Interviewer: The target is a PABC domain-containing protein from Euteleostomi, possibly just one domain of it: MIRGPEQHLGAQLQAPMHLAGVHVQGQDPLSASMLAAAPPQEQKQMPGERLFPLIQNMQPTLAGKITGMLLELDNSELLHMLESPESLHSKVDEAVAVLQDQCAQEAVAYMH

The starting antibody Fv, with heavy (H:) and light (L:) chains each numbered sequentially, is: VH: QVQLQQSRAELARPGASVKMSCKASGYTSRYDLMQWVKQRPGQALEWIGYIFPFLNIKKNNQKFKDKATLTADKSSSTAYMQLSSLTSDDSAVYYCARDYLNDVYWGQGTTLTVSS VL: DIVLTQSPAILSVTPGDSVSLSCRASQSISNYLHWYQQRSHESPRLLITYASNLASGIPSRFSGNGSGTDFTLNINSVETEDFGMYFCQQNYSSLYTFGGGTKLEIK

Co-folded model of the target and the binder:
């Protein structure tokens, strides 16, 4: 699998954060108590809806897959990523690396 | 290998609505987005929007906000686009596409002809 | 909206020539610029992702460079299969846009 250019998220988040920084806060901040009170399906939906646009700014082509992978993290990590651009950047980079490794493993399995 | 099979060509009258489909098969993921793109004959590609079925997140190009409605059926790996209030400007080939790691898979296109 | 302006609109060449196609963005888009080829009556085909990375299965005679606002697609030694339309596309903003295209035709 040929590895695509990996944008370091720090620089790209700083640029898109200009747009986010001027937005009126339209969503309630997500809290641990809100997640703990939510039904199981909403426990992925609530952080997913907030993470997806942030991840899309970093990795537009892989946004869905990365969001799905990161939603497997526990609630404390999900909340931390929503509050810390650096933490989110690090986890997105890790997810990209995993996806690249899975593509290589699938190519090997195909060969039998 | 991912294949995207789009529904058959449509002929419609002005003012009507049509709903076209795009079914993914082969190696697929429940986390895949489906993109939709318009191309009039001899013209550039125009991004319509996407749907992320896992979280039911949708985004439309503002130009298509009242024109195109994107839906999906997660159980069948099928995405849908409904075009409403058709005019001759809606006559085009419509593509679905799905991003992958260093590639983009495209459907074969659905041709819509709106005749008065 | 981020406007992508491609030039020239038409490029007439002989097989074996090397060519460069231009895409200019109305604002900086970093390296979030992708190139597609579309032959007559076919679906688009990804050539280059993130300005310079060859997509899967694309011959090495294709290359891309640039960042910010000015981007170039290079085709070294054009082959007969290369004639057709070439589009750039950006996904820097959540409103994806395409360039108007460059037609590569046989002279």
């Amino acid at each position: 699998m040929i590895r695509g250019p990996e944008q370091h998220l720090g620089a790209q988040l700083q640029a898109p954060m200009h747009l986010a920084g001027v937005h009126v806060q339209g969503q309630d901040p997500l809290s641990a108590s809100m997640l703990a009170a939510a039904p199981p399906q909403e426990q992925k939906q609530m952080p997913g809806e907030r993470l997806f646009p942030l991840i899309q700014n970093m990795q537009p082509t892989l946004a869905g897959k990365i969001t799905g992978m990161l939603l497997e993290l526990d609630n404390s990590e999900l909340l931390h990523m929503l509050e810390s651009p650096e933490s989110l950047h690090s986890k997105v980079d890790e997810a990209v690396a995993v996806l690249q490794d899975q593509c290589a493993q699938e190519a090997v399995a195909y060969m039998h | 290998q991912v294949q995207l099979q789009q529904s058959r060509a449509e002929l419609a009258r002005p003012g009507a609505s049509v709903k076209m489909s795009c079914k993914a098969s082969g190696y697929t993921s429940r986390y895949d987005l489906m993109q939709w793109v318009k191309q009039r004959p001899g013209q550039a590609l125009e991004w319509i929007g996407y749907i992320f079925p896992f979280l039911n997140i949708k985004k439309n190009n503002q130009k298509f906000k009242d024109k195109a409605t994107l839906t999906a059926d997660k159980s069948s790996s099928t995405a849908y686009m409904q075009l409403s209030s058709l005019t001759s400007d809606d006559s085009a080939v419509y593509y679905c596409a799905r991003d992958y790691l260093n590639d983009v898979y495209w459907g074969q296109g659905t041709t819509l002809t709106v005749s008065s | 909206d981020i406007v992508l302006t491609q030039s020239p609109a038409i490029l007439s060449v002989t097989p074996g020539d090397s060519v460069s196609l231009s895409c200019r963005a109305s604002q900086s888009i970093s390296n979030y610029l992708h190139w597609y080829q579309q032959r007559s009556h076919e679906s688009p085909r990804l050539l280059i992702t993130y300005a310079s990375n060859l997509a899967s299965g694309i011959p090495s005679r294709f290359s891309g460079n640039g960042s910010g606002t000015d981007f170039t697609l290079n085709i070294n030694s054009v082959e007969t299969e290369d004639f057709g339309m070439y589009f750039c596309q950006q996904n820097y903003s959540s409103l994806y846009t395409f360039g108007g295209g460059t037609k590569l035709e046989i002279k």

Designer: Every structure and binding outcome here comes from computation, not measurement.

Interviewer: The first mutant combines H:Leu55Val, H:Asn102Ala and L:Tyr92Val. How does it fare?

Designer: It ranks worse than the start, which remains the baseline. In CDR-H2, H:Leu55 rests against the target's Gln45, Gly48 and Leu71, with a backbone hydrogen bond to Gln45. The other positions contribute little contact. Shorter valine may not reach as far, but the mutant has no reliable placement to confirm that.

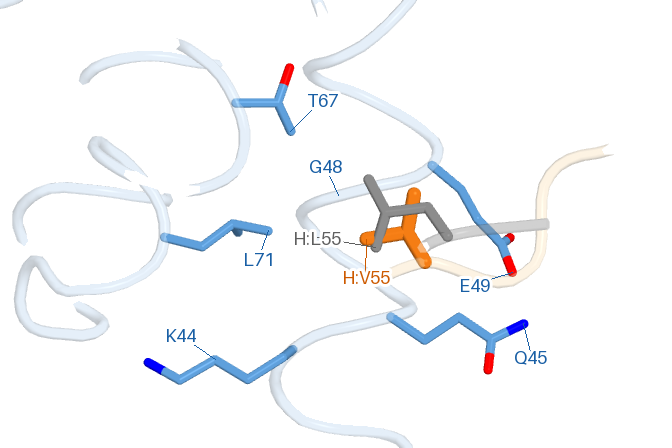
H:Leu55Val near target Gln45, Gly48 and Leu71, with the old side chain gray, the new one orange and target residues blue. Throughout, dashed lines are the polar contacts of just the one model drawn; only those that persist from model to model count as bonds in the text.

Interviewer: What about H:Phe52Trp with L:Asn91Arg?

Designer: Predicted affinity falls sharply. H:Phe52, in CDR-H2, lies against the target's own Phe52 and Gly64, while L:Asn91, in CDR-L3, meets target Pro60. Both replacements are larger, and arginine adds charge beside a nonpolar ring. No dependable pose emerges, and neither change can be singled out.

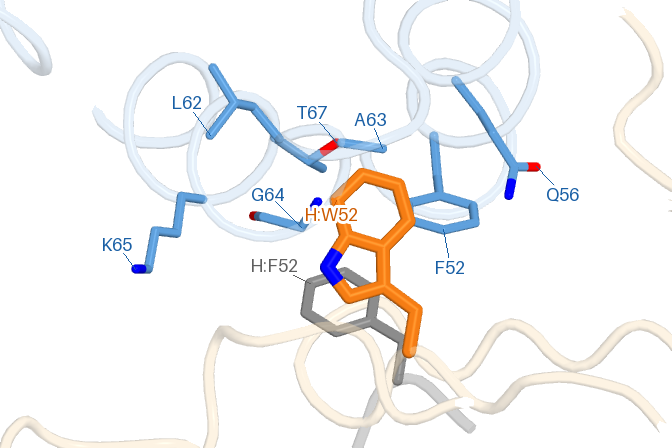
H:Phe52Trp laid onto the baseline pose, near target Phe52 and Gly64.

Interviewer: And H:Tyr50Ser with H:Asp99Asn?

Designer: That pair is predicted to bind much worse. H:Tyr50 of CDR-H2 packs against target Phe52 and Gln56 and hydrogen-bonds to the latter. Serine keeps a hydroxyl but probably lacks the reach. H:Asp99, touching target Thr61 from CDR-H3, also loses its charge, and the docking becomes uncertain.

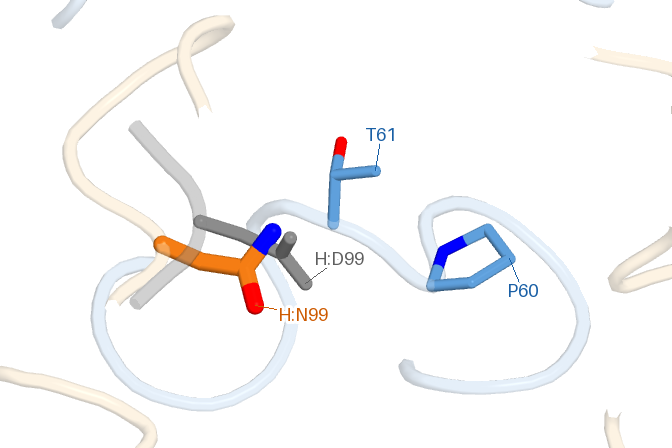
H:Asp99Asn laid onto the baseline pose, near target Pro60 and Thr61.

Interviewer: Suppose H:Phe52Trp is paired with H:Tyr100Gly.

Designer: The predicted effect is strongly negative. H:Tyr100 in CDR-H3 only grazes target Lys65 and Glu106, so little direct contact is at stake there. Glycine could loosen the loop while tryptophan enlarges the ring facing target Phe52, but without a trustworthy pose the cause stays open.

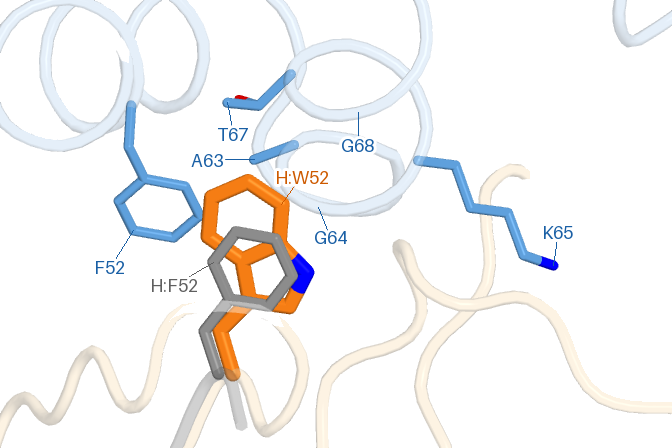
H:Phe52Trp laid onto the baseline pose, near target Phe52, Gly64 and Thr67.

Interviewer: How about H:Tyr31Asp and L:Asn91Arg?

Designer: Together they are expected to hurt a great deal. H:Tyr31 in CDR-H1 covers target Lys65 and Gly68, a surface that small, charged aspartate would probably leave bare. Arginine again replaces the asparagine beside target Pro60, and the antibody finds no clear position.

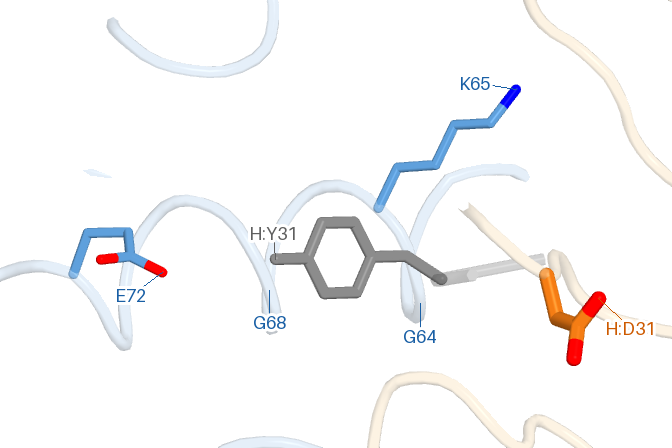
H:Tyr31Asp laid onto the baseline pose, near target Lys65 and Gly68.

Interviewer: What happens with H:Tyr100Phe and H:Asn102Arg?

Designer: Predicted affinity falls. In CDR-H3, this removes a hydroxyl from a marginal contact and adds a long, positive side chain where asparagine had no steady partner. The new pose is unreliable, and the old contacts don't explain the loss.

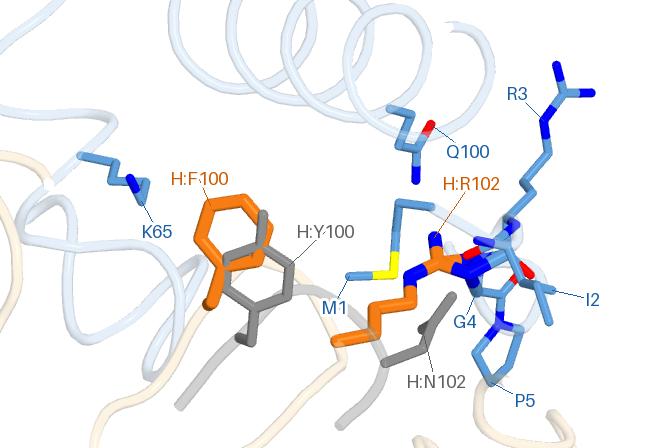
H:Tyr100Phe and H:Asn102Arg, with target residues including Arg3, Lys65 and Gln100.

Interviewer: Next comes H:Asp32Gln with L:Leu54Val.

Designer: This mutant ranks far worse. H:Asp32 in CDR-H1 forms a salt bridge with target Lys65, which neutral glutamine cannot reproduce. Since L:Leu54 in CDR-L2 makes no lasting contact, the lost charge is the likelier cause, though the mutant has no convincing pose.

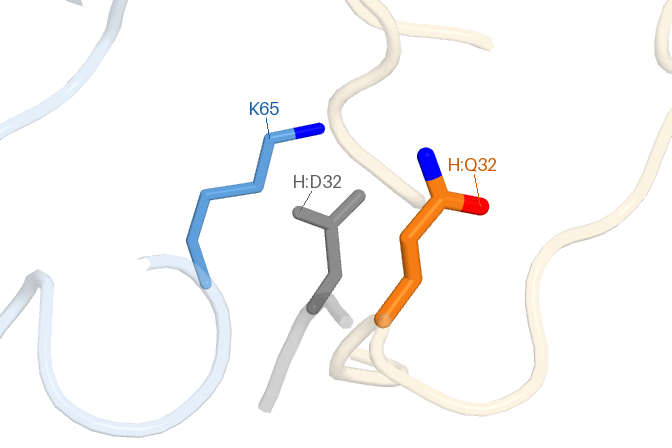
H:Asp32Gln beside target Lys65.

Interviewer: And H:Tyr31Asp, L:Asn53Leu and L:Asn91Glu together?

Designer: They are predicted to bind much worse, with no settled placement. The ring over target Gly68 is gone again, and the charge introduced beside target Pro60 is now negative. L:Asn53 in CDR-L2 had no regular contact. Either sign of charge may be unwelcome at L:91, but it never changes alone.

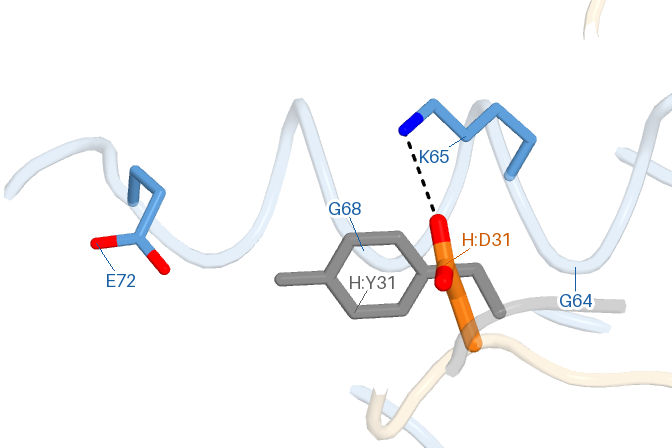
H:Tyr31Asp near target Lys65, Gly68 and Glu72.

Interviewer: What of H:Leu33Phe, H:Tyr50Phe and H:Phe52Tyr?

Designer: Predicted affinity drops steeply. All three original residues, from CDR-H1 and CDR-H2, gather around target Phe52. The changes add bulk at H:33, add a hydroxyl at H:52 and remove the one at H:50 that bonds to target Gln56. That may upset a close fit, although no firm pose shows how.

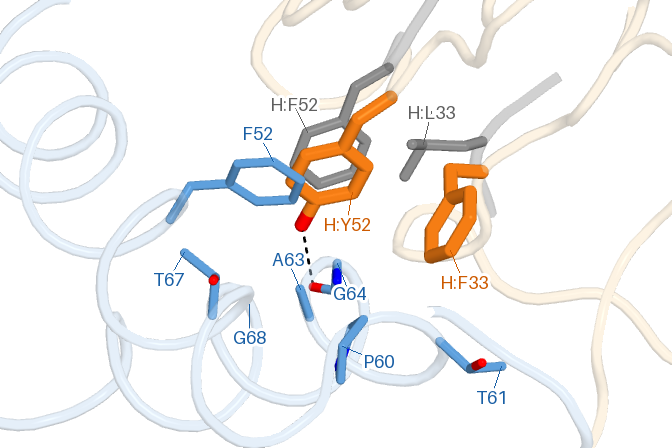
H:Phe52Tyr and H:Leu33Phe near target Phe52, Thr61 and Gly64.

Interviewer: Now take H:Tyr100Gly, H:Asn102Arg and L:Ser93Asp.

Designer: This mutant ranks far better and becomes the baseline, carrying all three changes forward. H:Arg102 now leans on target Cys103, while H:Gly100 and CDR-L3's L:Asp93 have no steady contact. The pose shifts: L:Ser94 meets target Gln56, L:Tyr96 hydrogen-bonds to the backbone of target Pro60, and L:Tyr32 loses its bond to the backbone of target Asn57.

Both heavy-chain changes appeared in losing mutants, so context seems to matter. Perhaps glycine lets the loop accommodate arginine, but no change is isolated.

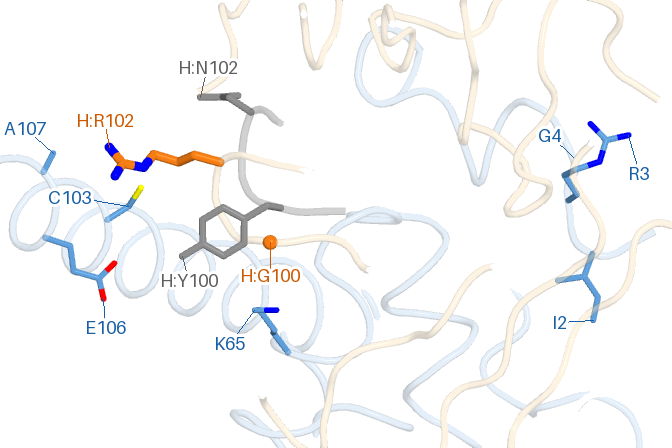
H:Tyr100Gly and H:Asn102Arg near target Lys65, Cys103 and Glu106.

Interviewer: From there, what do H:Leu33Tyr, H:Tyr50Trp and L:Ser28His do?

Designer: Their predicted effect is heavily negative. L:Ser28 in CDR-L1 has no stable partner, but the other two both touch target Phe52. Enlarging them may crowd that ring, and tryptophan lacks the hydroxyl that bonds to target Gln56. The resulting arrangement is unresolved.

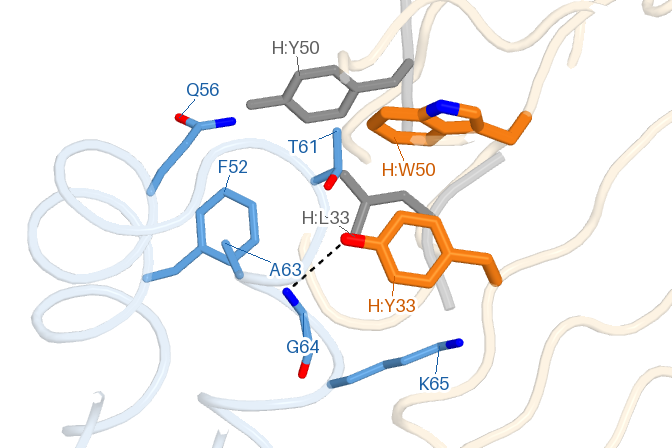
H:Leu33Tyr and H:Tyr50Trp near target Phe52 and Gln56.

Interviewer: And H:Ile57Gly, H:Leu101Asp and L:Tyr32Arg?

Designer: The trio ranks far worse and yields no credible pose. H:Ile57 in CDR-H2 contacts target Phe52, and H:Leu101 in CDR-H3 contacts target Leu62 and Cys103. L:Tyr32 in CDR-L1 rests on target Pro60 and hydrogen-bonds to the Met58 backbone. Deleting one side chain and charging the others probably sacrifices hydrophobic packing.

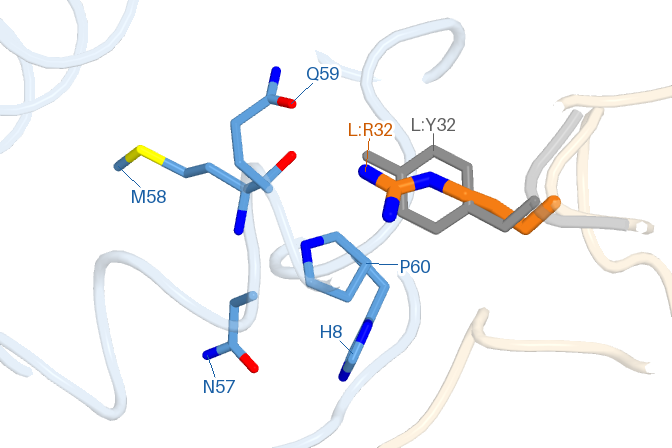
L:Tyr32Arg laid onto the baseline pose, near target Met58 and Pro60.

Interviewer: How does a mutant with H:Tyr31Ser, H:Asp99Thr and L:Asp93Glu compare?

Designer: It is predicted to bind worse, and it docks differently. H:31 leaves target Gly68 for Asp101 and Gln102, hydrogen-bonding to Gln105 and, through backbone, Arg3. H:99 leaves target Thr61 for Met1 and Arg3, while L:Glu93 brushes target Glu6. These new contacts apparently don't make up for the old arrangement.

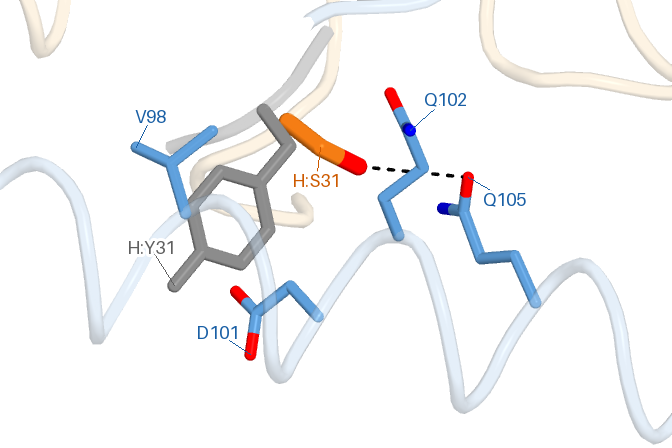
H:Tyr31Ser, with the old binder laid onto the new pose, near target Asp101, Gln102 and Gln105.

Interviewer: What about H:Tyr31Gly, H:Tyr50Phe and H:Arg102Lys?

Designer: Predicted affinity falls a long way. Glycine removes the ring on target Gly68, phenylalanine cannot hydrogen-bond to target Gln56, and lysine keeps the charge but alters the shape beside target Cys103. With the placement in doubt, any of these could matter.

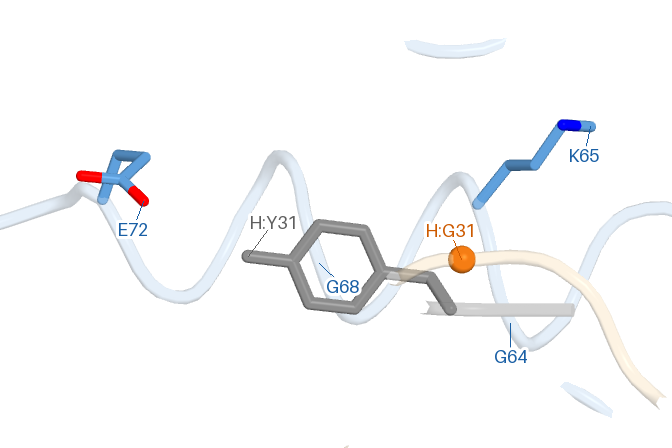
H:Tyr31Gly near target Lys65, Gly68 and Glu72.

Interviewer: And H:Phe52Trp with L:Ser30Arg?

Designer: This pair is expected to help, and both changes join the baseline. H:Trp52 keeps phenylalanine's contacts with target Phe52, Gly64 and Thr67, while L:Arg30 in CDR-L1, like the serine, has no steady partner. The gains lie elsewhere: H:Arg30 forms a salt bridge with target Glu72, H:Tyr31 hydrogen-bonds to that glutamate, and H:Leu55 reaches target Lys44.

The larger ring may subtly reseat the neighboring loops. Still, it appeared in two losing mutants of the starting design, and it cannot take sole credit here.

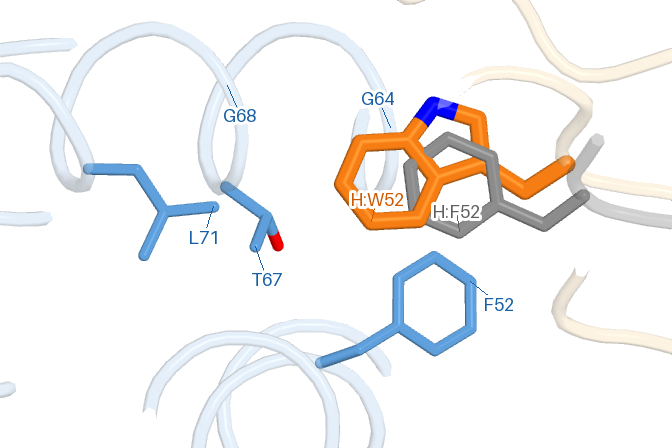
H:Phe52Trp near target Phe52, Gly64 and Thr67.

Interviewer: What follows from H:Leu55Tyr and H:Leu101Met?

Designer: The mutant is predicted to bind much worse, with no well-defined pose. H:Leu55 fits against target Lys44, Gln45 and Gly48, and H:Leu101 against target Leu62, Gln100 and Cys103. Tyrosine is bulkier and methionine more flexible. Alongside the earlier valine and aspartate mutants, this suggests that leucine's shape suits both sites.

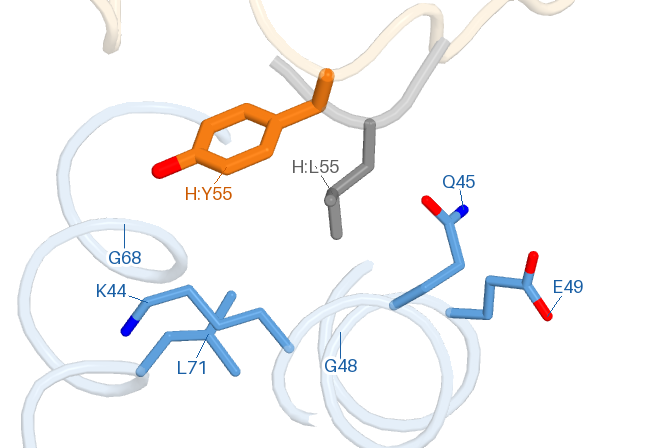
H:Leu55Tyr laid onto the baseline pose, near target Lys44, Gln45 and Gly48.

Interviewer: And H:Asp99Glu, L:Arg30Met and L:Tyr96Glu?

Designer: That combination ranks worse. H:Glu99 still touches target Thr61, L:Met30 picks up target Gly10 and Ala11, and H:Ile57 gains target Glu49. However, L:96 in CDR-L3 loses its faint contact with target Pro60 and Thr61, and H:Tyr31 loses a backbone-to-backbone hydrogen bond with target Lys65. The losses may outweigh the added packing.

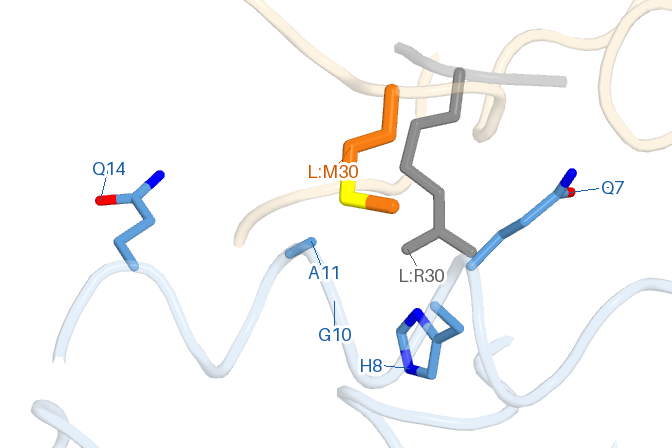
L:Arg30Met near target Gly10 and Ala11.

Interviewer: Which design comes out best overall?

Designer: The one carrying H:Phe52Trp, H:Tyr100Gly, H:Asn102Arg, L:Ser30Arg and L:Ser93Asp. It ranks far better than the start, and its predicted interface is moderately confident.

Its sequence is: VH: QVQLQQSRAELARPGASVKMSCKASGYTSRYDLMQWVKQRPGQALEWIGYIWPFLNIKKNNQKFKDKATLTADKSSSTAYMQLSSLTSDDSAVYYCARDGLRDVYWGQGTTLTVSS VL: DIVLTQSPAILSVTPGDSVSLSCRASQSIRNYLHWYQQRSHESPRLLITYASNLASGIPSRFSGNGSGTDFTLNINSVETEDFGMYFCQQNYDSLYTFGGGTKLEIK

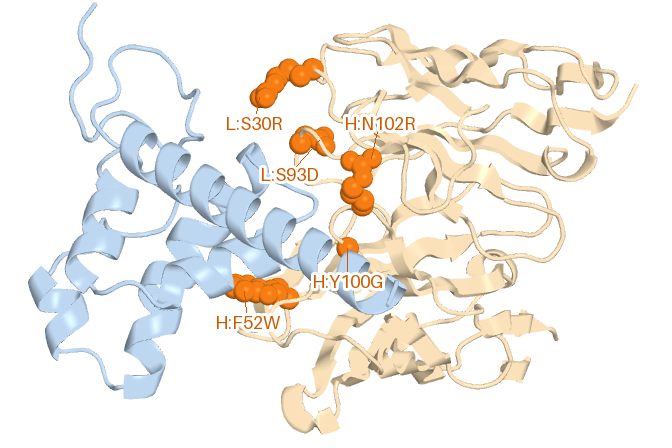
The whole final complex, with the target pale blue, the binder pale orange and side chains that differ from the start as orange spheres.

Interviewer: So what does this target want from a binder?

Designer: The predictions favor a hydrophobic cluster around the target's helical Phe52: H:Leu33, H:Ile57, a large aromatic at H:52, and H:Tyr50, whose hydroxyl reaches target Gln56. They favor leucine at H:55 and H:101, and tyrosine at H:31 over target Gly68. Charges work in complementary pairs, H:Asp32 with target Lys65 and H:Arg30 with target Glu72. The target's loop around Pro60 and Thr61 is met by L:Tyr32, neutral L:Asn91 and H:Asp99. In CDR-H3, glycine at H:100 and arginine at H:102 are favored together, in the company of L:Asp93.

The predictions discourage enlarging H:33, replacing the contacting tyrosines, neutralizing H:Asp32, and putting charge at H:101 or L:91. Because every mutant combines changes, these preferences remain inferences about individual positions.